# Design review: a nanobody against a Bacteroidota SprT domain-containing protein

The nanobody covered a mostly helical surface of its target, an SprT domain-containing protein from Bacteroidota. Segments far apart in sequence met there, mixing hydrophobic side chains with polar and charged ones.

Target sequence: MGDTLKFKHILSKYLPDDFVPYITDLIIQSDVKFKIVAPRRTKLGDFKAKGNESNKSQITINGDLNPYAFLITTLHELAHLYTFNKYKYKVRPHGKEWKREFSILLNPILIHDALPNELKFALEKSIQNLKASSCSDIHLSRVLKKYDPSKRTVSLEELDENTPFTINKKTYLKGKLRRTRYLCKEMSSGKSYLIHALAEVNKLE

Starting nanobody: EVQLVESGGGLVQAGGSLRLSCVASGITSKNKIRAWYRQPPGNERDWVATIGESFTSVADSVKGRFTVSRDNAKNTLYLQMNSLEPEDTATYYCWDLFAQIWGQGTLVTVSS

Here is the predicted structure of the unmutated complex.
Amino acid sequence: MGDTLKFKHILSKYLPDDFVPYITDLIIQSDVKFKIVAPRRTKLGDFKAKGNESNKSQITINGDLNPYAFLITTLHELAHLYTFNKYKYKVRPHGKEWKREFSILLNPILIHDALPNELKFALEKSIQNLKASSCSDIHLSRVLKKYDPSKRTVSLEELDENTPFTINKKTYLKGKLRRTRYLCKEMSSGKSYLIHALAEVNKLE
Amino acid sequence: EVQLVESGGGLVQAGGSLRLSCVASGITSKNKIRAWYRQPPGNERDWVATIGESFTSVADSVKGRFTVSRDNAKNTLYLQMNSLEPEDTATYYCWDLFAQIWGQGTLVTVSS
């Protein structure tokens, strides 16, 4: 079990500790090529089915995910693997077959004491009503984001008037509200911009 | 080819115990994750328990009453069912996650 111990050690950096044994067993048993990769902007994880150019299917997961997002994204891609192993290309990627495989993979973790109750409820609801992945379920995505590391980002509307903030390395001073946007002055240029009240900004202190 | 054969079902009175077995045969040395499901009469299959190499998990409805275990030398999965209730009446199925196959099932009837 040398490979199992090494894999558990690696995964312990990315998953809640209580779920490392389960995910390790799933990955080793499936014989999938599993990679943790640099963050991608368009996807949190990816499944590539084996084919003519490769004898192994591949799963890649973004390395910057919080532990619960990493867990759920990994199970999402494993559901694609098991769906492909059984049905190949005969079914829709997120159809009833994928949903059933995802539900099967979730059973052991949904009742685990280490899974936060709010996340358990969000997952159960997502399974009942959606064809979608975890990243397309708005409620599930919001709950998962709560486990991101602390960050300085807030909605622009939460700042007081005349509070400095940054977006994309540019510094602004918050001005008055105009309907759904605040009139903000960019400090370096002196130019004014209308910025949406719900825009995520970094507060300067 | 993996085959799963369940046994140990039968008629038992409420409060009683049964031990189910699931013997696997075939080329499955990598098949570490197995599960028990049950199908009550007229209902869908419900998850009962899962066991892997280093973890076990049981459904809330049977927690404290049912225990899943395995004997790797015999390639056998067990479900120890204690304090049985009429609601536990079902056909119990063994599932192998890697092979994605079911056994034929064994019927458990719990009388009041």

All structures and binding outcomes described here were computed, and none was measured. Residues are numbered sequentially along each chain, not by an antibody scheme.

At the start, the binder's CDR1 and CDR2 lay against the target helix bearing Y22, D25, L26 and Q29. Its framework residue W47 rested on target N107, P108 and I111, while CDR3 reached target Y82 and E101. Each round made one or more swaps in the template, the best design up to that point.

## Round 1: E53->Q

Binder E53, in CDR2, made a backbone hydrogen bond to target D25, with the two negative charges close together. The predicted effect of glutamine was neutral, and the template stayed. Q53 kept the bond and removed the like charge, but binder D60 lost its salt bridge to target K120, possibly offsetting any benefit.

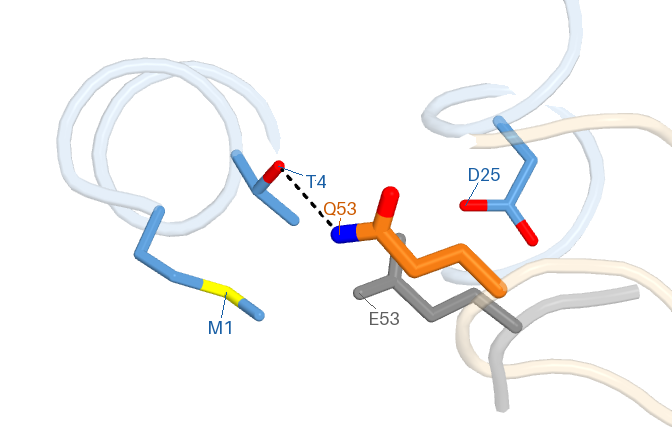
E53->Q beside target M1, T4 and D25, with the old side chain gray, the new one orange and target residues blue. Only one of the repeated predictions is pictured each time, with dashes for its possible hydrogen bonds; some don't hold up in repeat predictions, and the text doesn't count them.

## Round 2: F55->D and V58->Y

In CDR2, F55 leaned on target Y22 and D25, while V58 only grazed target I111. The variant was expected to be a much weaker binder and was dropped. It could not be placed reliably. Trading an aromatic ring for an acid beside target D25 was a plausible cause, though neither swap was tested alone.

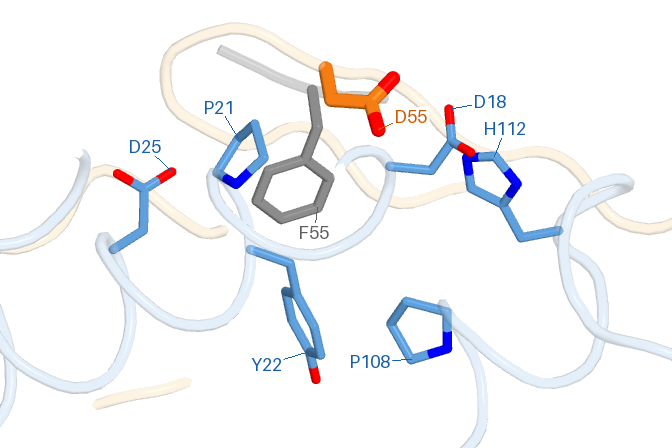
F55->D with target P21, Y22, D25 and P108.

## Round 3: S57->V and L97->D

Binder S57 touched target P108 and hydrogen-bonded to its backbone, and L97 in CDR3 sat against target Y82 and L105. The predicted effect was strongly negative, leaving the template unchanged. No dependable pose emerged. Valine lacks serine's hydroxyl, and aspartate may have been costly to bury among hydrophobic neighbors.

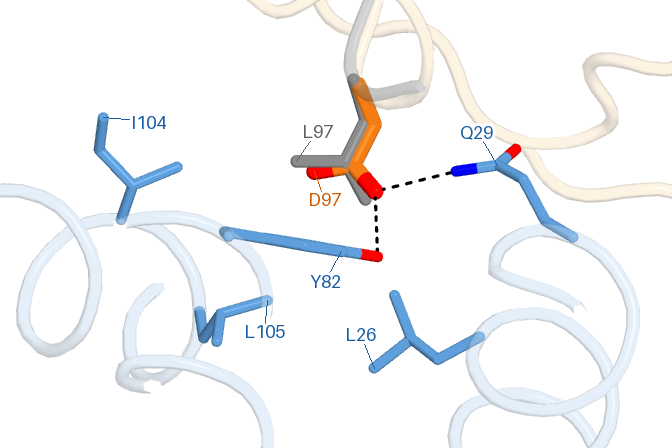
L97->D with target L26, Y82, I104 and L105.

## Round 4: F55->D and Q100->H

Binder F55 covered target Y22 and D25, and Q100 in CDR3 touched target Y82 and hydrogen-bonded to E101. A much weaker binder was predicted, and the pair was discarded. Its placement was uncertain. Having now appeared in two large setbacks, F55->D was the likelier culprit, although histidine was not cleared.

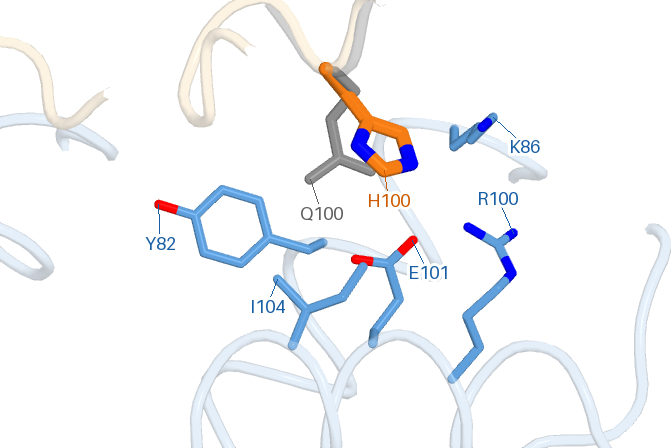
Q100->H laid onto the template's pose, near target Y82, K86 and E101.

## Round 5: S54->T, S57->K and F98->G

Binder S54 hydrogen-bonded to target K8, and S57 to the backbone of target P108. F98 in CDR3 rested on target Q29 and S30. Together the swaps had a negative predicted effect and were not kept. T54 bonded to target D25 and K57 reached target I111 and H112, but G98 made no lasting contact, and binder D60 lost its salt bridge. The losses apparently outweighed the gains.

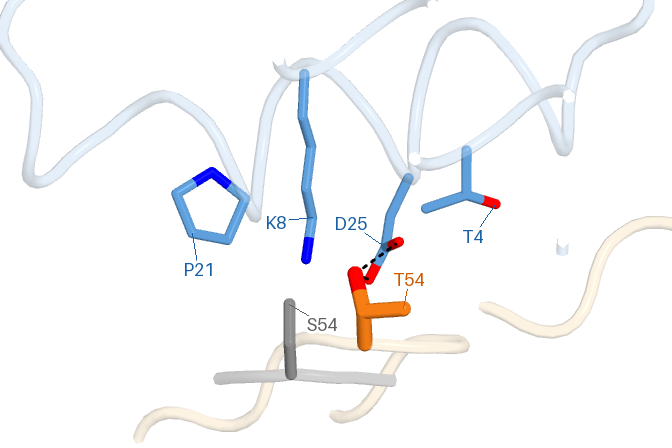
S54->T with target T4, K8, P21 and D25.

## Round 6: E53->T

Binder E53 still held its charge near target D25, to which it made a backbone hydrogen bond. With threonine, the design was expected to be a stronger binder and became the template. T53 kept that bond and added another to D25. Binder K32 gained contact with target D25 and I28, and binder I33 with target Y22. Since glutamine had also removed the charge without benefit, the short, hydrogen-bonding side chain probably mattered.

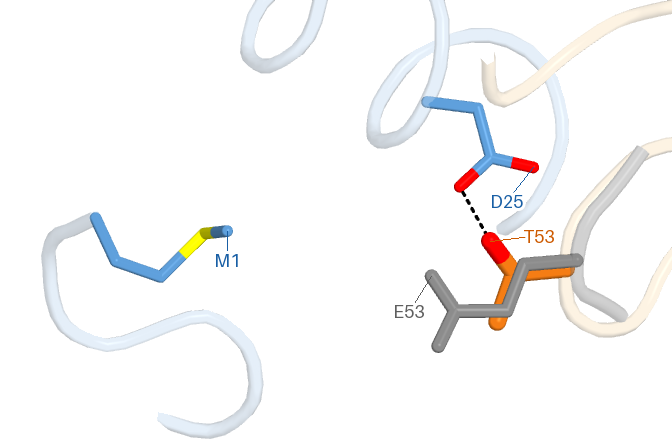
E53->T with target M1 and D25.

## Round 7: K32->R, T53->P and L97->Q

K32 in CDR1 touched target D25, I28 and Q29, with a backbone hydrogen bond to Q29. Binder T53 bonded twice to target D25, and L97 lay against target L26 and Y82. The predicted effect was positive, and all three swaps were carried forward.

R32 only brushed target Q29, P53 rested on target D25, and Q97 stayed on target Y82. The gains came elsewhere: binder Y37 hydrogen-bonded to target N107, and binder S54 added contact with target P21 and a backbone bond to D25. Proline may have stiffened CDR2 in a useful shape, but no single swap could be credited.

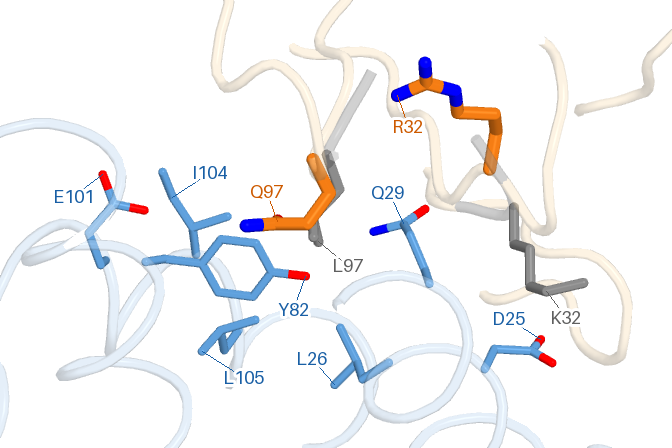
L97->Q and K32->R with target D25, L26, Q29, Y82 and E101.

## Round 8: K30->H, I33->F and Q97->W

Binder K30 had no stable target partner. I33 nestled against target D25, L26 and Q29, with a backbone bond to Q29, and Q97 touched target Y82. This combination was expected to be a far weaker binder and was set aside. No reliable pose was found, perhaps because two larger rings crowded the interface.

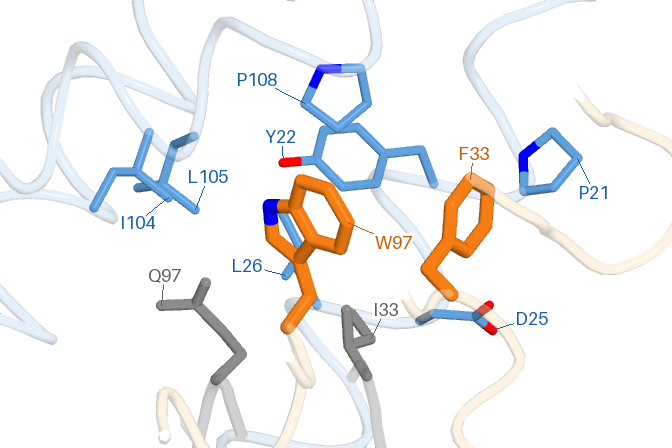
Q97->W and I33->F with target Y22, D25, L26, I104 and L105.

## Round 9: T50->Q, G52->E and S54->P

Within CDR2, T50 touched target P108, G52 skimmed target D25, and S54 contacted target P21 while bonding to K8 and D25. The template stayed, as the predicted effect was strongly negative. The new contacts could not be read with confidence. An acid near target D25, added bulk and a second consecutive proline could each have disturbed the loop.

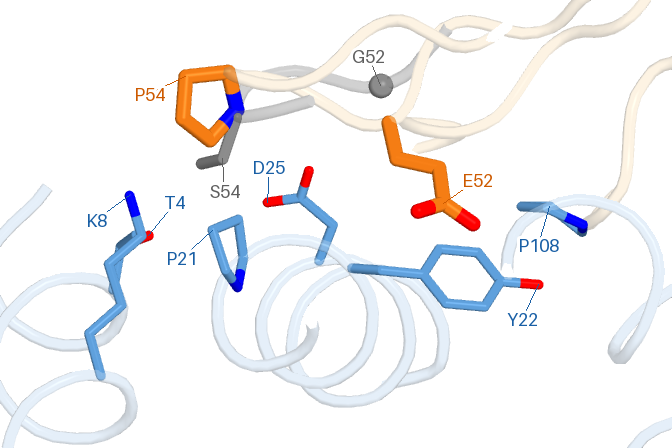
S54->P and G52->E laid onto the template's pose, near target K8, P21, Y22 and D25.

## Round 10: F55->K and S57->P

Binder F55 lay across target P21, Y22 and D25, while S57 touched and hydrogen-bonded to target P108. The prediction was for a much weaker binder, so neither swap was kept. The variant had no convincing placement. Lysine might have complemented target D25, but losing the ring or constraining the backbone presumably cost more.

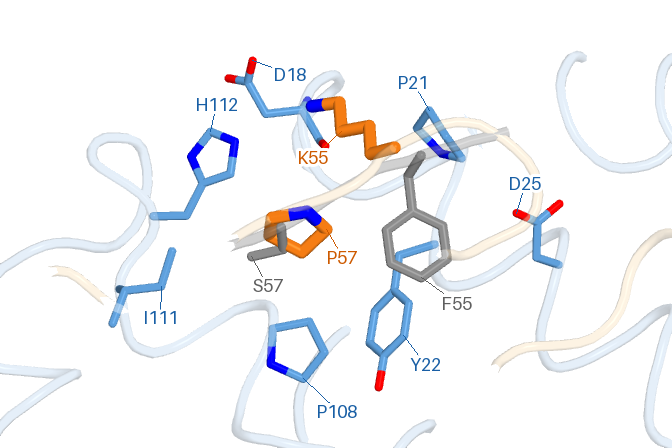
F55->K and S57->P laid onto the template's pose, near target P21, Y22, D25 and P108.

## Round 11: I33->M

Binder I33 contacted target D25, L26 and Q29. Methionine made no appreciable predicted difference, and isoleucine stayed. M33 kept the backbone bond to target Q29 while its packing shifted to Y22, D25 and L26, suggesting that a flexible hydrophobic chain served about equally well.

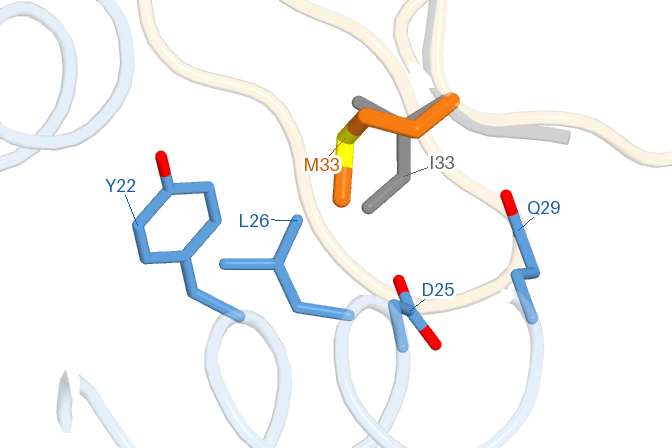
I33->M with target Y22, D25, L26 and Q29.

## Round 12: F55->W and F98->K

Binder F55 rested on target P21, Y22 and D25, and F98 on target Q29 and S30. The resulting design was expected to be a stronger binder and took over as the template.

W55 kept contact with target P21 and Y22 and hydrogen-bonded to D25, while K98 formed a salt bridge with target D31. Binder N31 gained a backbone bond to target Q29, although binder S54 lost contacts, including its bond to target K8. Both new side chains gave a target acid a partner, which probably helped, but their contributions were not separated.

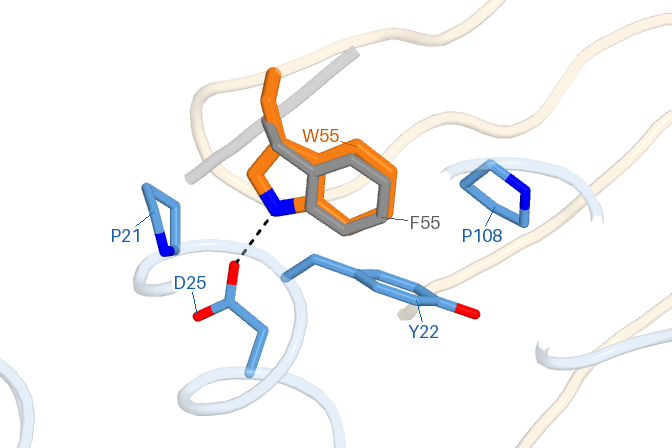
F55->W with target P21, Y22, D25 and P108.

## Round 13: W55->Y

Binder W55 combined contact on target P21 and Y22 with a hydrogen bond to D25. Tyrosine's predicted effect was negative, so tryptophan remained. Y55 touched target P21, Y22 and P108 but lacked the bond. This lone swap suggested that the indole NH offered something beyond aromatic packing.

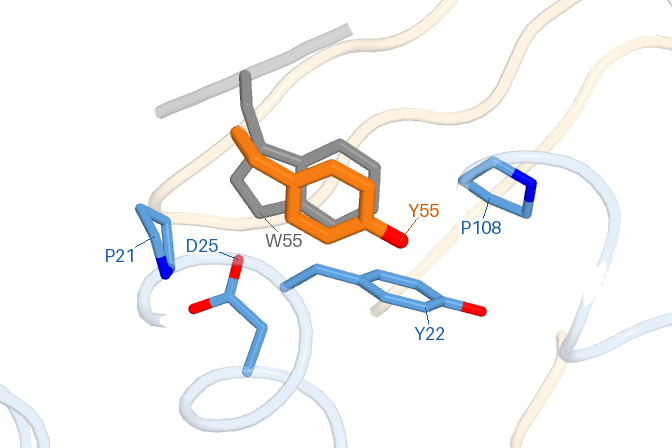
W55->Y with target P21, Y22, D25 and P108.

## Round 14: N31->T, I33->L and S57->M

Binder N31 and I33 both made backbone bonds to target Q29, with I33 also touching target D25 and L26. S57 sat on target P108. The variant was expected to be a weaker binder and was not adopted.

L33 added target Y22, and M57 spread over target F19, Y22, P108 and H112. However, T31 lost its bond, binder T50 left target P108, and K98 lost its salt bridge. Target D113 paired with binder K63 but also neared the like charge of binder D60. The extra packing may have displaced more useful contacts.

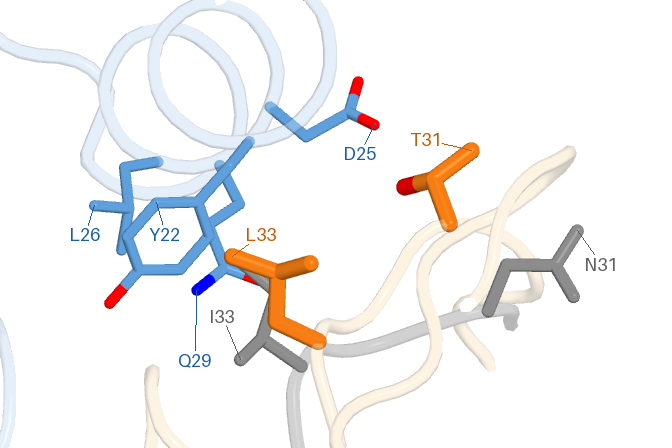
I33->L and N31->T with target Y22, D25, L26 and Q29.

## Round 15: T50->N and S57->N

Binder T50 and S57 both lay against target P108. The predicted effect was sharply negative, and the template held. Both asparagines still touched P108, so local contacts did not explain the drop. Elsewhere, binder N31, W95 and K98 lost their interactions with target Q29, I104 and D31 respectively, hinting at a wider shift.

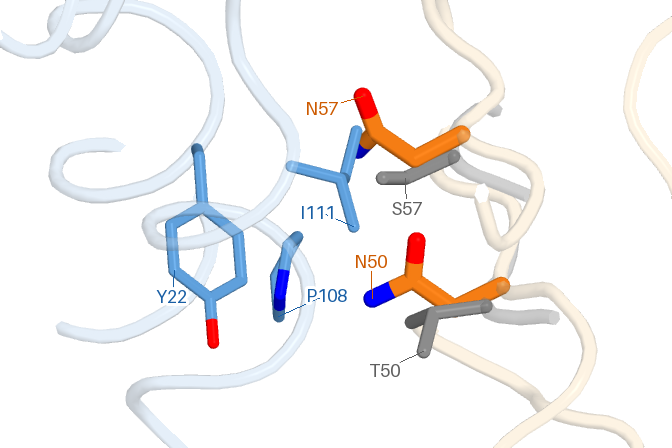
S57->N and T50->N with target Y22, P108 and I111.

## Round 16: N31->T and K98->H

Binder N31 made a backbone bond to target Q29, and K98 paired with target D31. A far weaker binder was expected from these swaps, and they were rejected. No trustworthy pose resulted. Histidine, shorter and mostly neutral, probably replaced lysine poorly, but N31->T had also featured in an earlier setback.

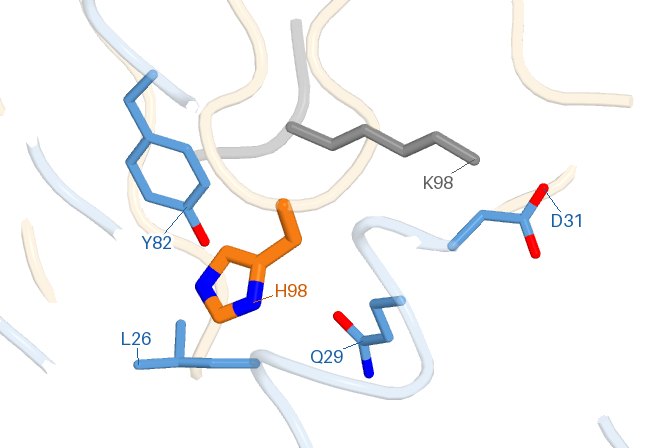
K98->H with target L26, Q29, D31 and Y82.

## The combined swaps: K32->R, E53->P, F55->W, L97->Q and F98->K

The best design came from round 12. It had a confidently modelled interface and was expected to be a much stronger binder than the starting nanobody.

Final sequence: EVQLVESGGGLVQAGGSLRLSCVASGITSKNRIRAWYRQPPGNERDWVATIGPSWTSVADSVKGRFTVSRDNAKNTLYLQMNSLEPEDTATYYCWDQKAQIWGQGTLVTVSS

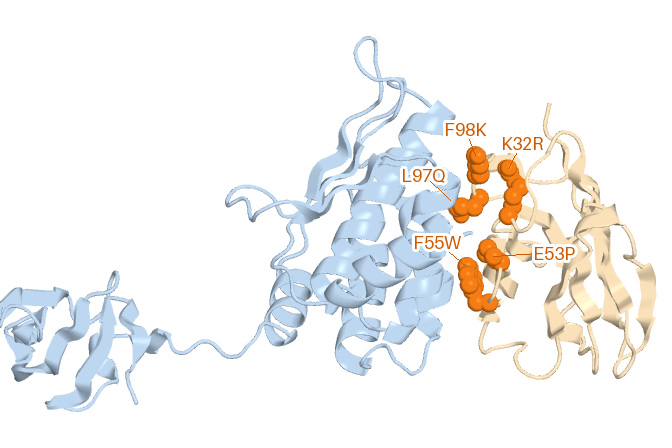
The whole final complex, with the target pale blue, the binder pale orange and side chains that differ from the start as orange spheres.

Along the target helix from P21 to Q29, the predictions favored a binder with isoleucine or methionine at 33, threonine or proline at 53 (proline tested only in combination), and tryptophan at 55 to both pack and hydrogen-bond to target D25. Binder N31 and I33 held target Q29 through backbone bonds.

Around target P108, they favored keeping the binder's small T50 and S57, with framework Y37, W47 and D60 covering target N107 to I111. In CDR3, the preferred design placed W95 on target I104, glutamines at 97 and 100 against target Y82 and E101, and lysine at 98 opposite target D31.

The predictions disfavored variants with acids at binder positions 52, 55 or 97, lysine at 55, large rings at 33 and 97, proline at 54 or 57, threonine at 31, or larger residues at 50 and 57. All of those cautions came from combined swaps, so each remained an inference.